Design review of an antibody Fv against a Pleosporales glutaredoxin-like protein

The target is a glutaredoxin-like protein from Pleosporales: MFRATSRLLECQVTFFTRSTCGLCDTAKAVVQNVNKTRPLQYQEINVMEPGQEKWKEVYEFDTPVVHIDKASASETTTSSLKLMHRFKEEEVTKLMDEAERS

The starting Fv, numbered sequentially along each chain: VH: QVQLQQSGPRLVRPSQTLSLTCAISGDSLSSRVYELSWIRQSPSRGLEWLGRTMLNGLSSNDYAVSVKSRITVNPDTSRNQFTLQLNSVTPEDTALYYCARVGFHGKGSGEALDYWGQGTLVTVSS VL: QSALTQPASVSGSPGQSITISCTGTSSDIGYFGGVSWYQQHPDKAPKVLLYEVSQRPSGVSSRFSGSKSGNTASLTISGLQAEDQADYHCSSETLSGVDVFGGGTKLTVL

A model of the two together, with the target as the first chain:
């Protein structure tokens, strides 16, 4: 018998964004739509905000970026599974599947 | 400097497949996010966007509705190039075909085609 | 039929300012459109003049400026010069994520 245990299997999804970014708005909607049918732990980082200098250094000119980490990950890093700029719902779920297998 | 060099046949018969290649120099497809569009131009329709491929961590494509059933764009990162295939061509596919890089990613809300290939004039005729 | 409407031609004299309009539906240009403008001289590939409505890439003269109000974007060329004689194209990303172009405008400098 097969069962899903939702909280232990929910990927951590970190969305890196900035203000006045049309691609970011589109990509956020993609992640939100995935979350409607496949629960995930969502967090959002505006890379231009004070205190985000680490992420600004890496992503200021690359937003939107989404990191997908397995549920047990203690932090998100530049080595995390990621999609950048334009992406679709099925690409997000593909990486969520990959993160769950690790 | 980034340069986009196009190659492909100049004459294709109706019902056959049109294949074009866009080779990139001065940049690497494997080291960063890369996005390339194909555009064609004819006197009757002007500039017409055909589709794009984005190397975004995976590989993603968007195609214009008018050609979606006939078009494929594929990256070849080992050769640093993209290939366009358009199936079942008719004389209405006669046009000057361009590849162009999408630039200005992540800066504000917009993107634009910042480097263009030289263009390939393709005639579809028996 | 182009998704974005531009005048077929415009003309001006050296030193004058001219404006080229680009109009579409709200789904084609109104909300999501980072509008871009391209200059194309005869027998050449297009060259980007503006992106994100009003942003100029490095190397593009400040004589080229852009704006957008509602569903209409505008390219303004001030201090018109003979070398500005070319075709001008607008483009936008639509709500569905595909790109569209205007029909193009031939600028003649008299």
């Amino acid at each position: 018998m097969f069962r899903a245990t939702s909280r232990l299997l929910e990927c951590q999804v970190t969305f890196f964004t900035r203000s006045t970014c049309g691609l970011c708005d589109t990509a956020k909607a993609v992640v939100q739509n995935v979350n409607k049918t496949r629960p995930l732990q969502y967090q959002e980082i505006n890379v231009m905000e004070p205190g985000q200098e680490k992420w600004k250094e890496v992503y200021e000119f690359d937003t939107p970026v989404v990191h997908i980490d397995k549920a047990s990950a203690s932090e998100t890093t530049t080595s995390s599974l990621k999609l950048m700029h334009r992406f679709k719902e099925e690409e997000v779920t593909k990486l969520m599947d990959e993160a769950e297998r690790s | 400097q980034v340069q986009l060099q196009q190659s492909g046949p100049r004459l294709v018969r109706p019902s056959q497949t049109l294949s074009l290649t866009c080779a990139i120099s001065g940049d690497s497809l494997s080291s960063r996010v890369y996005e390339l569009s194909w555009i064609r131009q004819s006197p009757s329709r002007g500039l017409e966007w055909l589709g794009r491929t984005m190397l975004n961590g995976l590989s993603s494509n968007d195609y214009a509705v008018s050609v979606k059933s006939r078009i494929t764009v594929n990256p070849d990162t080992s050769r640093n190039q993209f290939t366009l295939q358009l199936n079942s061509v008719t004389p209405e596919d006669t046009a000057l075909y361009y590849c162009a890089r999408v630039g200005f990613h992540g800066k504000g809300s917009g993107e634009a085609l910042d480097y263009w290939g030289q263009g390939t004039l393709v005639t579809v005729s028996s | 039929q182009s998704a974005l409407t531009q005048p077929a031609s415009v003309s001006g004299s050296p030193g004058q300012s001219i404006t080229i309009s680009c109009t579409g539906t709200s789904s084609d240009i109104g909300y999501f459109g980072g509008v871009s403008w391209y200059q194309q001289h005869p027998d050449k590939a297009p060259k980007v003049l503006l992106y994100e409505v009003s942003q100029r890439p490095s190397g593009v003269s400040s004589r080229f400026s852009g704006s957008k109000s509602g569903n209409t974007a505008s390219l303004t060329i001030s201090g018109l010069q003979a070398e500005d004689q070319a075709d001008y194209h607008c483009s936008s990303e639509t709500l569905s994520g595909v790109d569209v172009f205007g029909g193009g405008t031939k600028l003649t400098v008299l």

All structures and binding effects here, however plausible, are computed rather than measured.

Round 1 changes heavy-chain valine 33 to serine, histidine 105 to arginine and glutamate 111 to asparagine, and computed binding goes up. In CDR-H1, Val33 rests against target Met84 and His85, whereas Ser33 only grazes target Asp62. In CDR-H3, His105 has no lasting partner, but Arg105 lies against target Phe61 and His85 and hydrogen-bonds to the latter, despite the nearby positive charge of target Arg86. Asn111 trades a salt bridge to Arg86 for a hydrogen bond and leaves target Leu23.

The pose shifts, with heavy-chain Glu35 gaining a hydrogen bond to His85 and heavy-chain Asn56 losing its bonds to the target backbone. Arginine's reach may help, but no edit is tested separately. All three enter the parent sequence, the running best on which further edits are made.

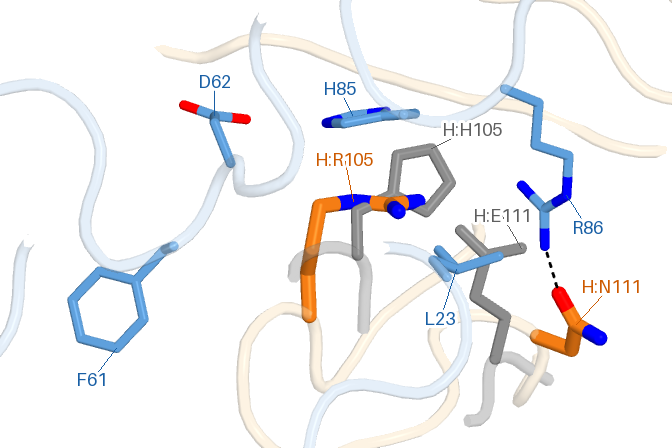
Heavy-chain histidine 105 to arginine and glutamate 111 to asparagine, old side chains gray and new orange, with target Leu23, Phe61, Asp62, His85 and Arg86 in blue. Throughout, dashed lines are the polar contacts of just the one model drawn; the discussion ignores those that don't recur across predictions.

Round 2, heavy-chain methionine 54 to tyrosine, is predicted to diminish binding sharply. This CDR-H2 methionine sits against target Met84 and His85, and the variant cannot be placed reliably. A rigid ring may fit poorly where a flexible chain lies, at least in this background. Met54 stays.

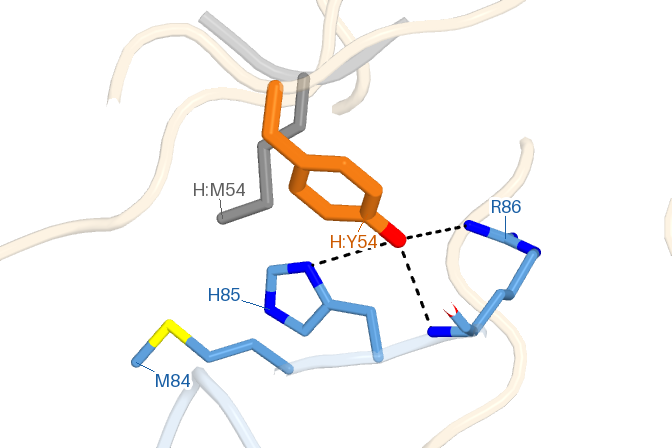
Heavy-chain methionine 54 to tyrosine, with target Met84, His85 and Arg86.

In round 3, heavy-chain leucine 58 to phenylalanine sends computed binding far down. Leu58, also in CDR-H2, contacts Lys82 and Met84 on a target strand and pairs its backbone with that of Met84. No dependable pose emerges with phenylalanine, whose bulk may disturb that pairing. The edit is dropped.

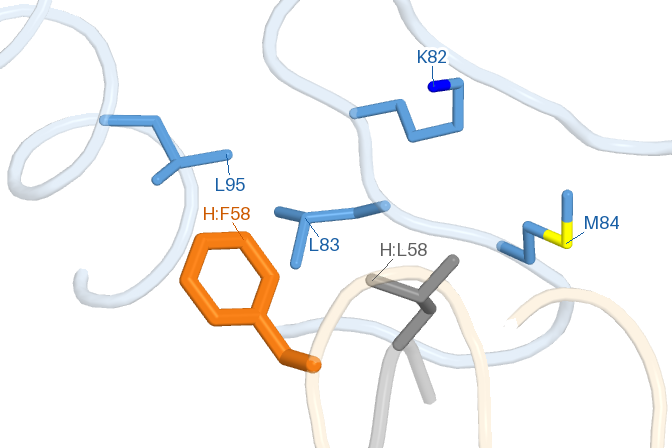
Heavy-chain leucine 58 to phenylalanine, overlaid on the earlier pose, with target Lys82, Leu83, Met84 and Leu95.

Round 4 takes heavy-chain asparagine 61 to glutamine and is predicted to boost binding. With either amide, this CDR-H2 residue only brushes target Lys88, so the contacts do not explain the gain. Gln61 joins the parent sequence.

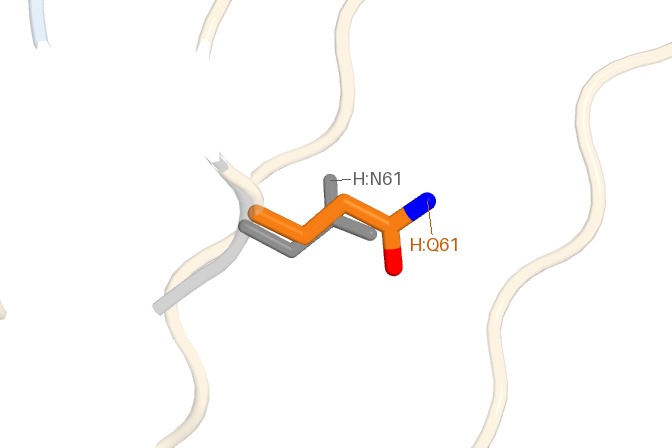
Heavy-chain asparagine 61 to glutamine, with no target residue close enough to draw.

Round 5, heavy-chain valine 102 to phenylalanine, leaves computed binding about level. Val102 in CDR-H3 makes no persistent contact, while the ring reaches target Leu23 in a different pose. The new hydrophobic contact brings no net benefit, and valine remains.

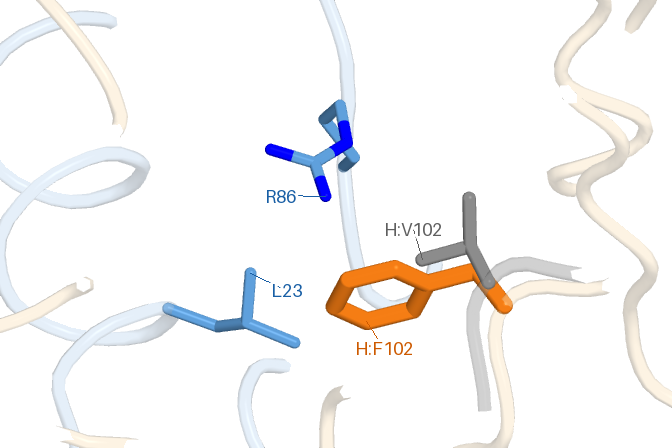
Heavy-chain valine 102 to phenylalanine in the new pose, with target Leu23 and Arg86.

Round 6 combines heavy-chain methionine 54 to tyrosine and valine 102 to phenylalanine with light-chain glycine 34 to leucine. Computed binding hardly moves. Tyr54 leaves target Met84 and His85 for Arg86, Phe102 skims target Leu23 and Arg86, and Leu34 in CDR-L1 makes a new contact with target Gly22. The shifted pose adds a salt bridge from heavy-chain Arg32 to target Asp62 but loses the backbone pairing of heavy-chain Leu58. The companion edits seem to offset the tyrosine's cost, but none is kept.

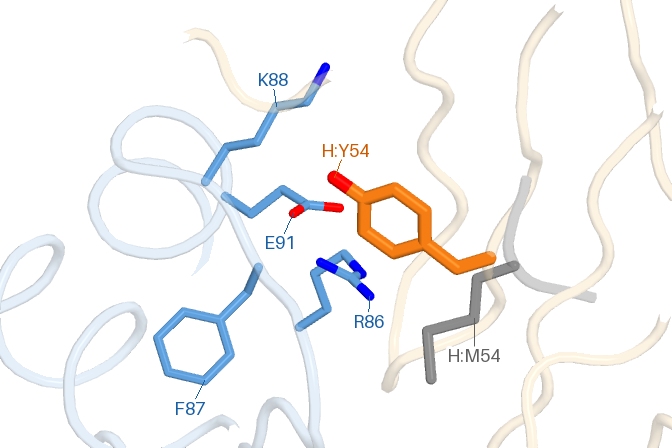
Heavy-chain methionine 54 to tyrosine in the new pose, with target Arg86, Phe87, Lys88 and Glu91.

With round 7, heavy-chain arginine 32 to serine, glycine 106 to serine and glycine 110 to glutamine, computed binding goes up. Position 32 in CDR-H1 has no stable contact before or after. In CDR-H3, position 106 still grazes target Arg18 and Phe61, and position 110 target Arg86. Replacing glycines might stiffen the loop, but the contacts offer no explanation. The parent sequence takes all three.

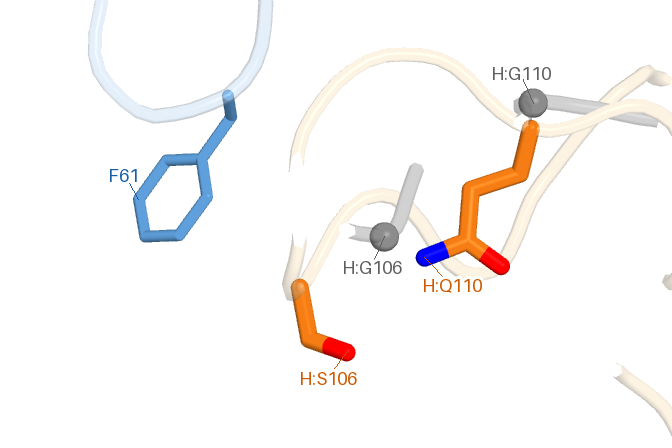
Heavy-chain glycine 106 to serine and glycine 110 to glutamine, with target Phe61.

Round 8 changes heavy-chain methionine 54 to tyrosine, light-chain glutamate 93 to tyrosine and light-chain glycine 97 to phenylalanine. Computed binding goes down steeply. Tyr54 again moves to target Arg86. In CDR-L3, Tyr93 touches target Thr26 and Arg86, replacing a salt bridge to the arginine with a hydrogen bond, and Phe97 gains faint contact with target Thr26 and Val30. The pose shifts, undoing the backbone pairing of heavy-chain Leu58. Both this and the lost charge may matter, and the set is discarded.

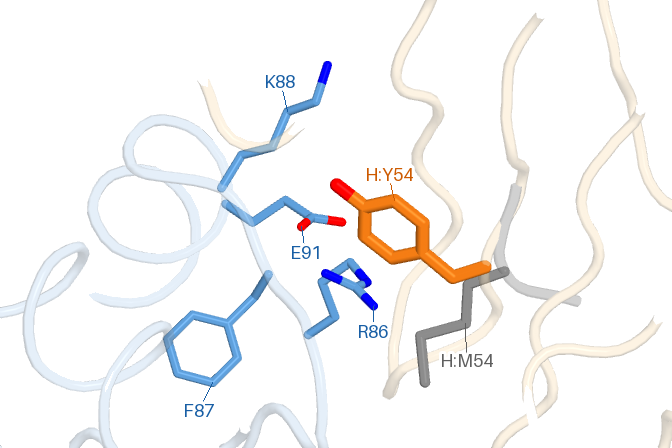
Heavy-chain methionine 54 to tyrosine in this variant's pose, with target Arg86, Phe87, Lys88 and Glu91.

Round 9 repeats heavy-chain leucine 58 to phenylalanine on the updated parent sequence, and is again predicted to diminish binding greatly. The ring settles among target Leu83, Glu91, Lys94 and Leu95, giving up leucine's hold on Lys82 and Met84. Hydrogen bonds from heavy-chain Glu35 to target His85 and heavy-chain Ser60 to target Lys88 also vanish. The new packing apparently cannot repay these losses, so Leu58 stays.

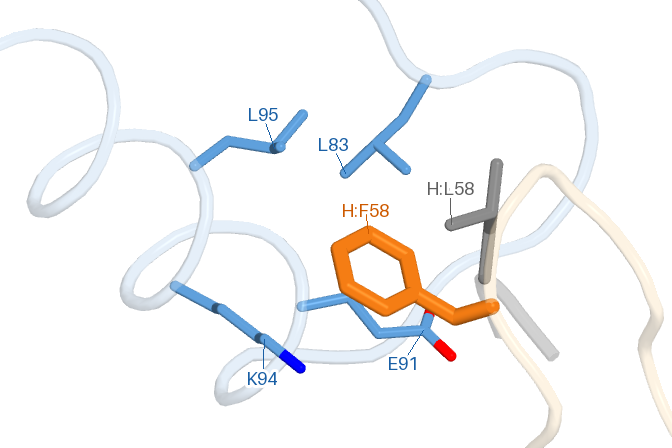
Heavy-chain leucine 58 to phenylalanine in the new pose, with target Leu83, Glu91, Lys94 and Leu95.

Round 10 brings heavy-chain arginine 52 to glycine, heavy-chain arginine 105 to threonine and light-chain phenylalanine 32 to tyrosine, and computed binding goes far down. In the parent sequence, Arg52 lies against target Arg86 despite their like charges, Arg105 hydrogen-bonds to target His85 and the Phe61 backbone, and Phe32 covers Gly22 and Leu23 on a target helix. Threonine is probably too short to keep arginine's bonds, but the variant has no trustworthy pose and blame cannot be assigned. All three are dropped.

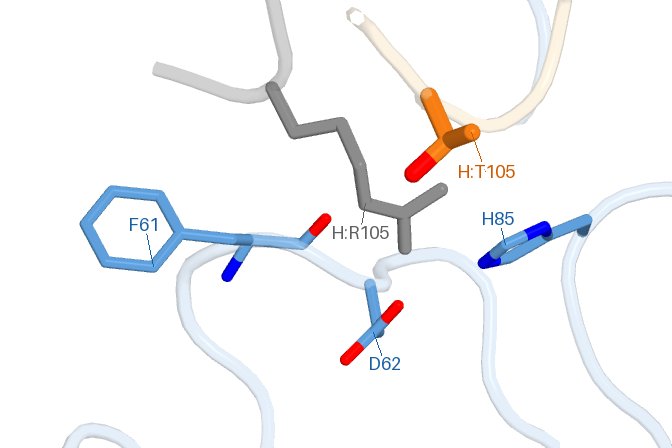
Heavy-chain arginine 105 to threonine, overlaid on the earlier pose, with target Phe61, Asp62 and His85.

Round 11 tests light-chain glutamate 93 to tyrosine alone, and computed binding goes down. The salt bridge to target Arg86 gives way to contact with target Thr26, and as the pose shifts heavy-chain Met54 leaves target Met84 and His85. This suggests that a negative charge facing Arg86 is worth more than aromatic packing. Glu93 is retained.

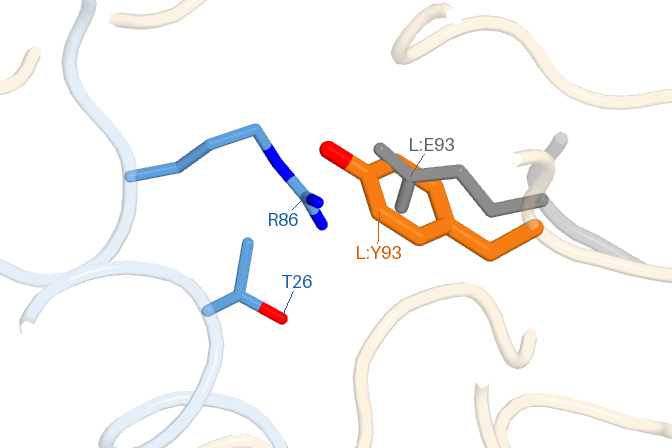
Light-chain glutamate 93 to tyrosine in the new pose, with target Thr26 and Arg86.

In round 12, heavy-chain glycine 108 to tyrosine is predicted to diminish binding. The CDR-H3 glycine lightly touches target Arg18 and Thr63, while tyrosine only brushes target Thr20. Heavy-chain Arg105 loses its hydrogen bond to target His85, perhaps because the larger residue reshapes the loop. Glycine stays.

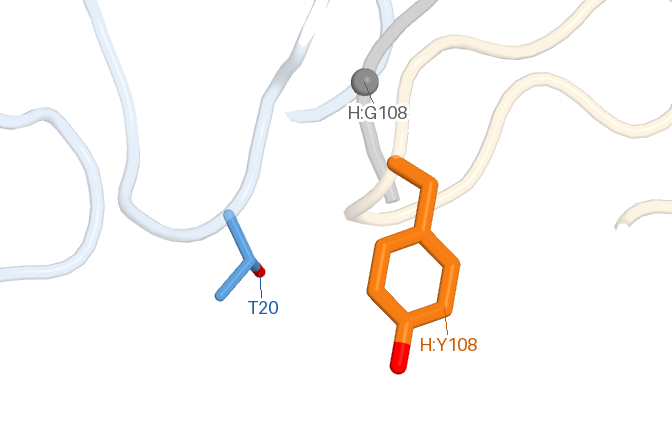
Heavy-chain glycine 108 to tyrosine, with target Thr20.

Round 13 changes heavy-chain serine 33 to leucine, serine 60 to glutamate and glutamine 110 to aspartate. Computed binding goes down sharply, and the model finds no convincing placement. In the parent sequence, Ser33 hydrogen-bonds to target Asp62 and Gln110 grazes target Arg86. Ser60 in CDR-H2 pairs backbones with Arg86 and hydrogen-bonds to target Lys88 and Glu91. Leucine lacks serine's hydroxyl, and Glu60 may repel Glu91, though neither effect is isolated. Nothing carries forward.

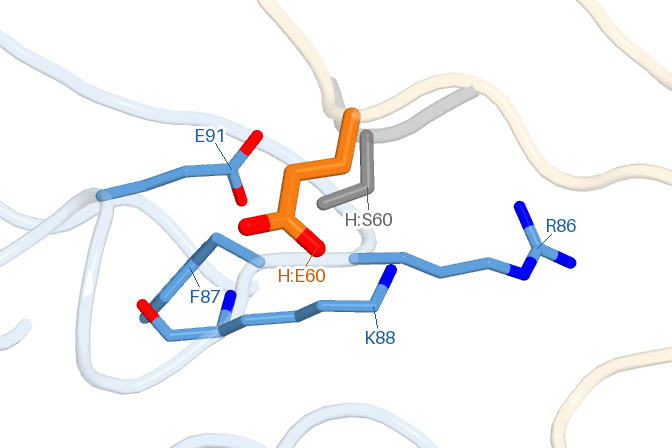
Heavy-chain serine 60 to glutamate, overlaid on the earlier pose, with target Arg86, Phe87, Lys88 and Glu91.

Round 14, heavy-chain serine 59 to tryptophan, serine 106 to isoleucine and glycine 108 to proline, is predicted to diminish binding severely. Ser59 hydrogen-bonds to the backbone of target Met84 and Arg86, whereas tryptophan holds no regular contact. Ile106 loses serine's light touch on target Arg18 and Phe61, which Pro108 now presses against. The pose shifts, pulling heavy-chain Met54 off target Met84 and His85. Losing the Ser59 bonds plausibly contributes, and the parent sequence stands.

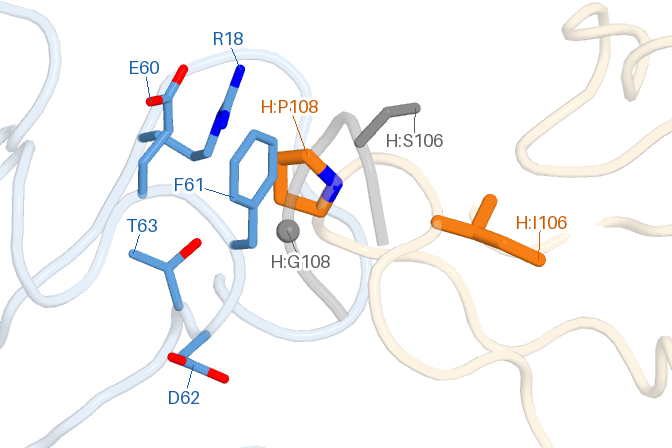
Heavy-chain glycine 108 to proline and serine 106 to isoleucine, with target Arg18, Glu60, Phe61, Asp62 and Thr63.

Round 15 joins heavy-chain serine 60 to aspartate and glycine 108 to leucine with light-chain tyrosine 31 to histidine, and computed binding goes down by a wide margin. Gly108 has only marginal contacts, as does Tyr31 beside target Thr26, while Ser60 is well bonded. An acid near target Glu91 is again a suspect, though the uncertain pose cannot confirm it. These edits are set aside.

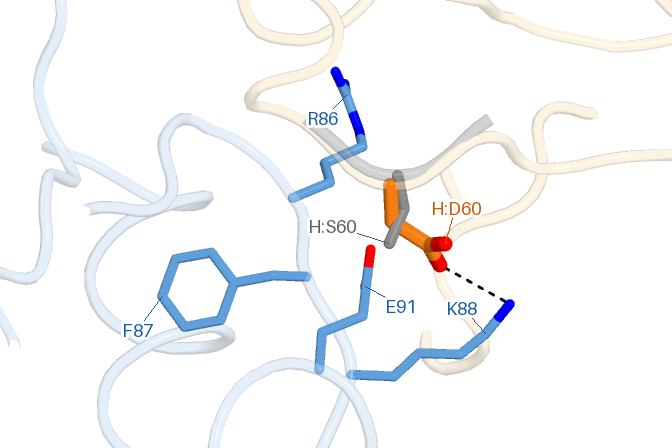
Heavy-chain serine 60 to aspartate, with target Arg86, Phe87, Lys88 and Glu91.

The best design comes from round 7 and carries heavy-chain Ser32, Ser33, Gln61, Arg105, Ser106, Gln110 and Asn111. Its computed binding is far above the start's, with moderate confidence in the modelled interface.

Its sequence: VH: QVQLQQSGPRLVRPSQTLSLTCAISGDSLSSSSYELSWIRQSPSRGLEWLGRTMLNGLSSQDYAVSVKSRITVNPDTSRNQFTLQLNSVTPEDTALYYCARVGFRSKGSQNALDYWGQGTLVTVSS VL: QSALTQPASVSGSPGQSITISCTGTSSDIGYFGGVSWYQQHPDKAPKVLLYEVSQRPSGVSSRFSGSKSGNTASLTISGLQAEDQADYHCSSETLSGVDVFGGGTKLTVL

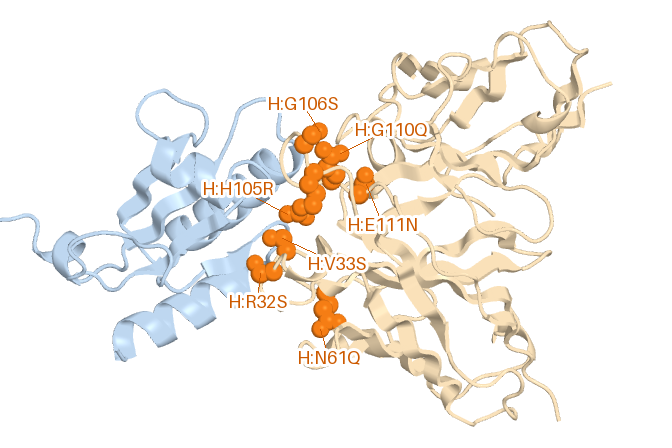
The final complex, target pale blue and binder pale orange, with side chains that differ from the start as orange spheres.

The predictions favor a binder that follows the target from Lys82 to Glu91, bonding to its backbone. That calls for nonaromatic hydrophobic side chains at heavy-chain 54 and 58, and small hydrogen-bonding serines at 59 and 60. Acids meet the target's positive charges: heavy-chain Glu35 and light-chain Glu93 at Arg86, and heavy-chain Asp62 at Lys88. A long donor, heavy-chain Arg105, spans target Phe61 and His85, heavy-chain Ser33 bonds to target Asp62, and light-chain Phe32 offers a hydrophobic face to target Gly22 and Leu23.

Single edits argue against phenylalanine at heavy-chain 58 and tyrosine at light-chain 93, heavy-chain 108 or heavy-chain 54, although the last is tolerated in one combination. Grouped edits suggest, less firmly, avoiding bulk at heavy-chain 59 and acids at heavy-chain 60. Overall, the predictions favor preserving the backbone bonds and the acids around target Arg86 over adding aromatic contacts.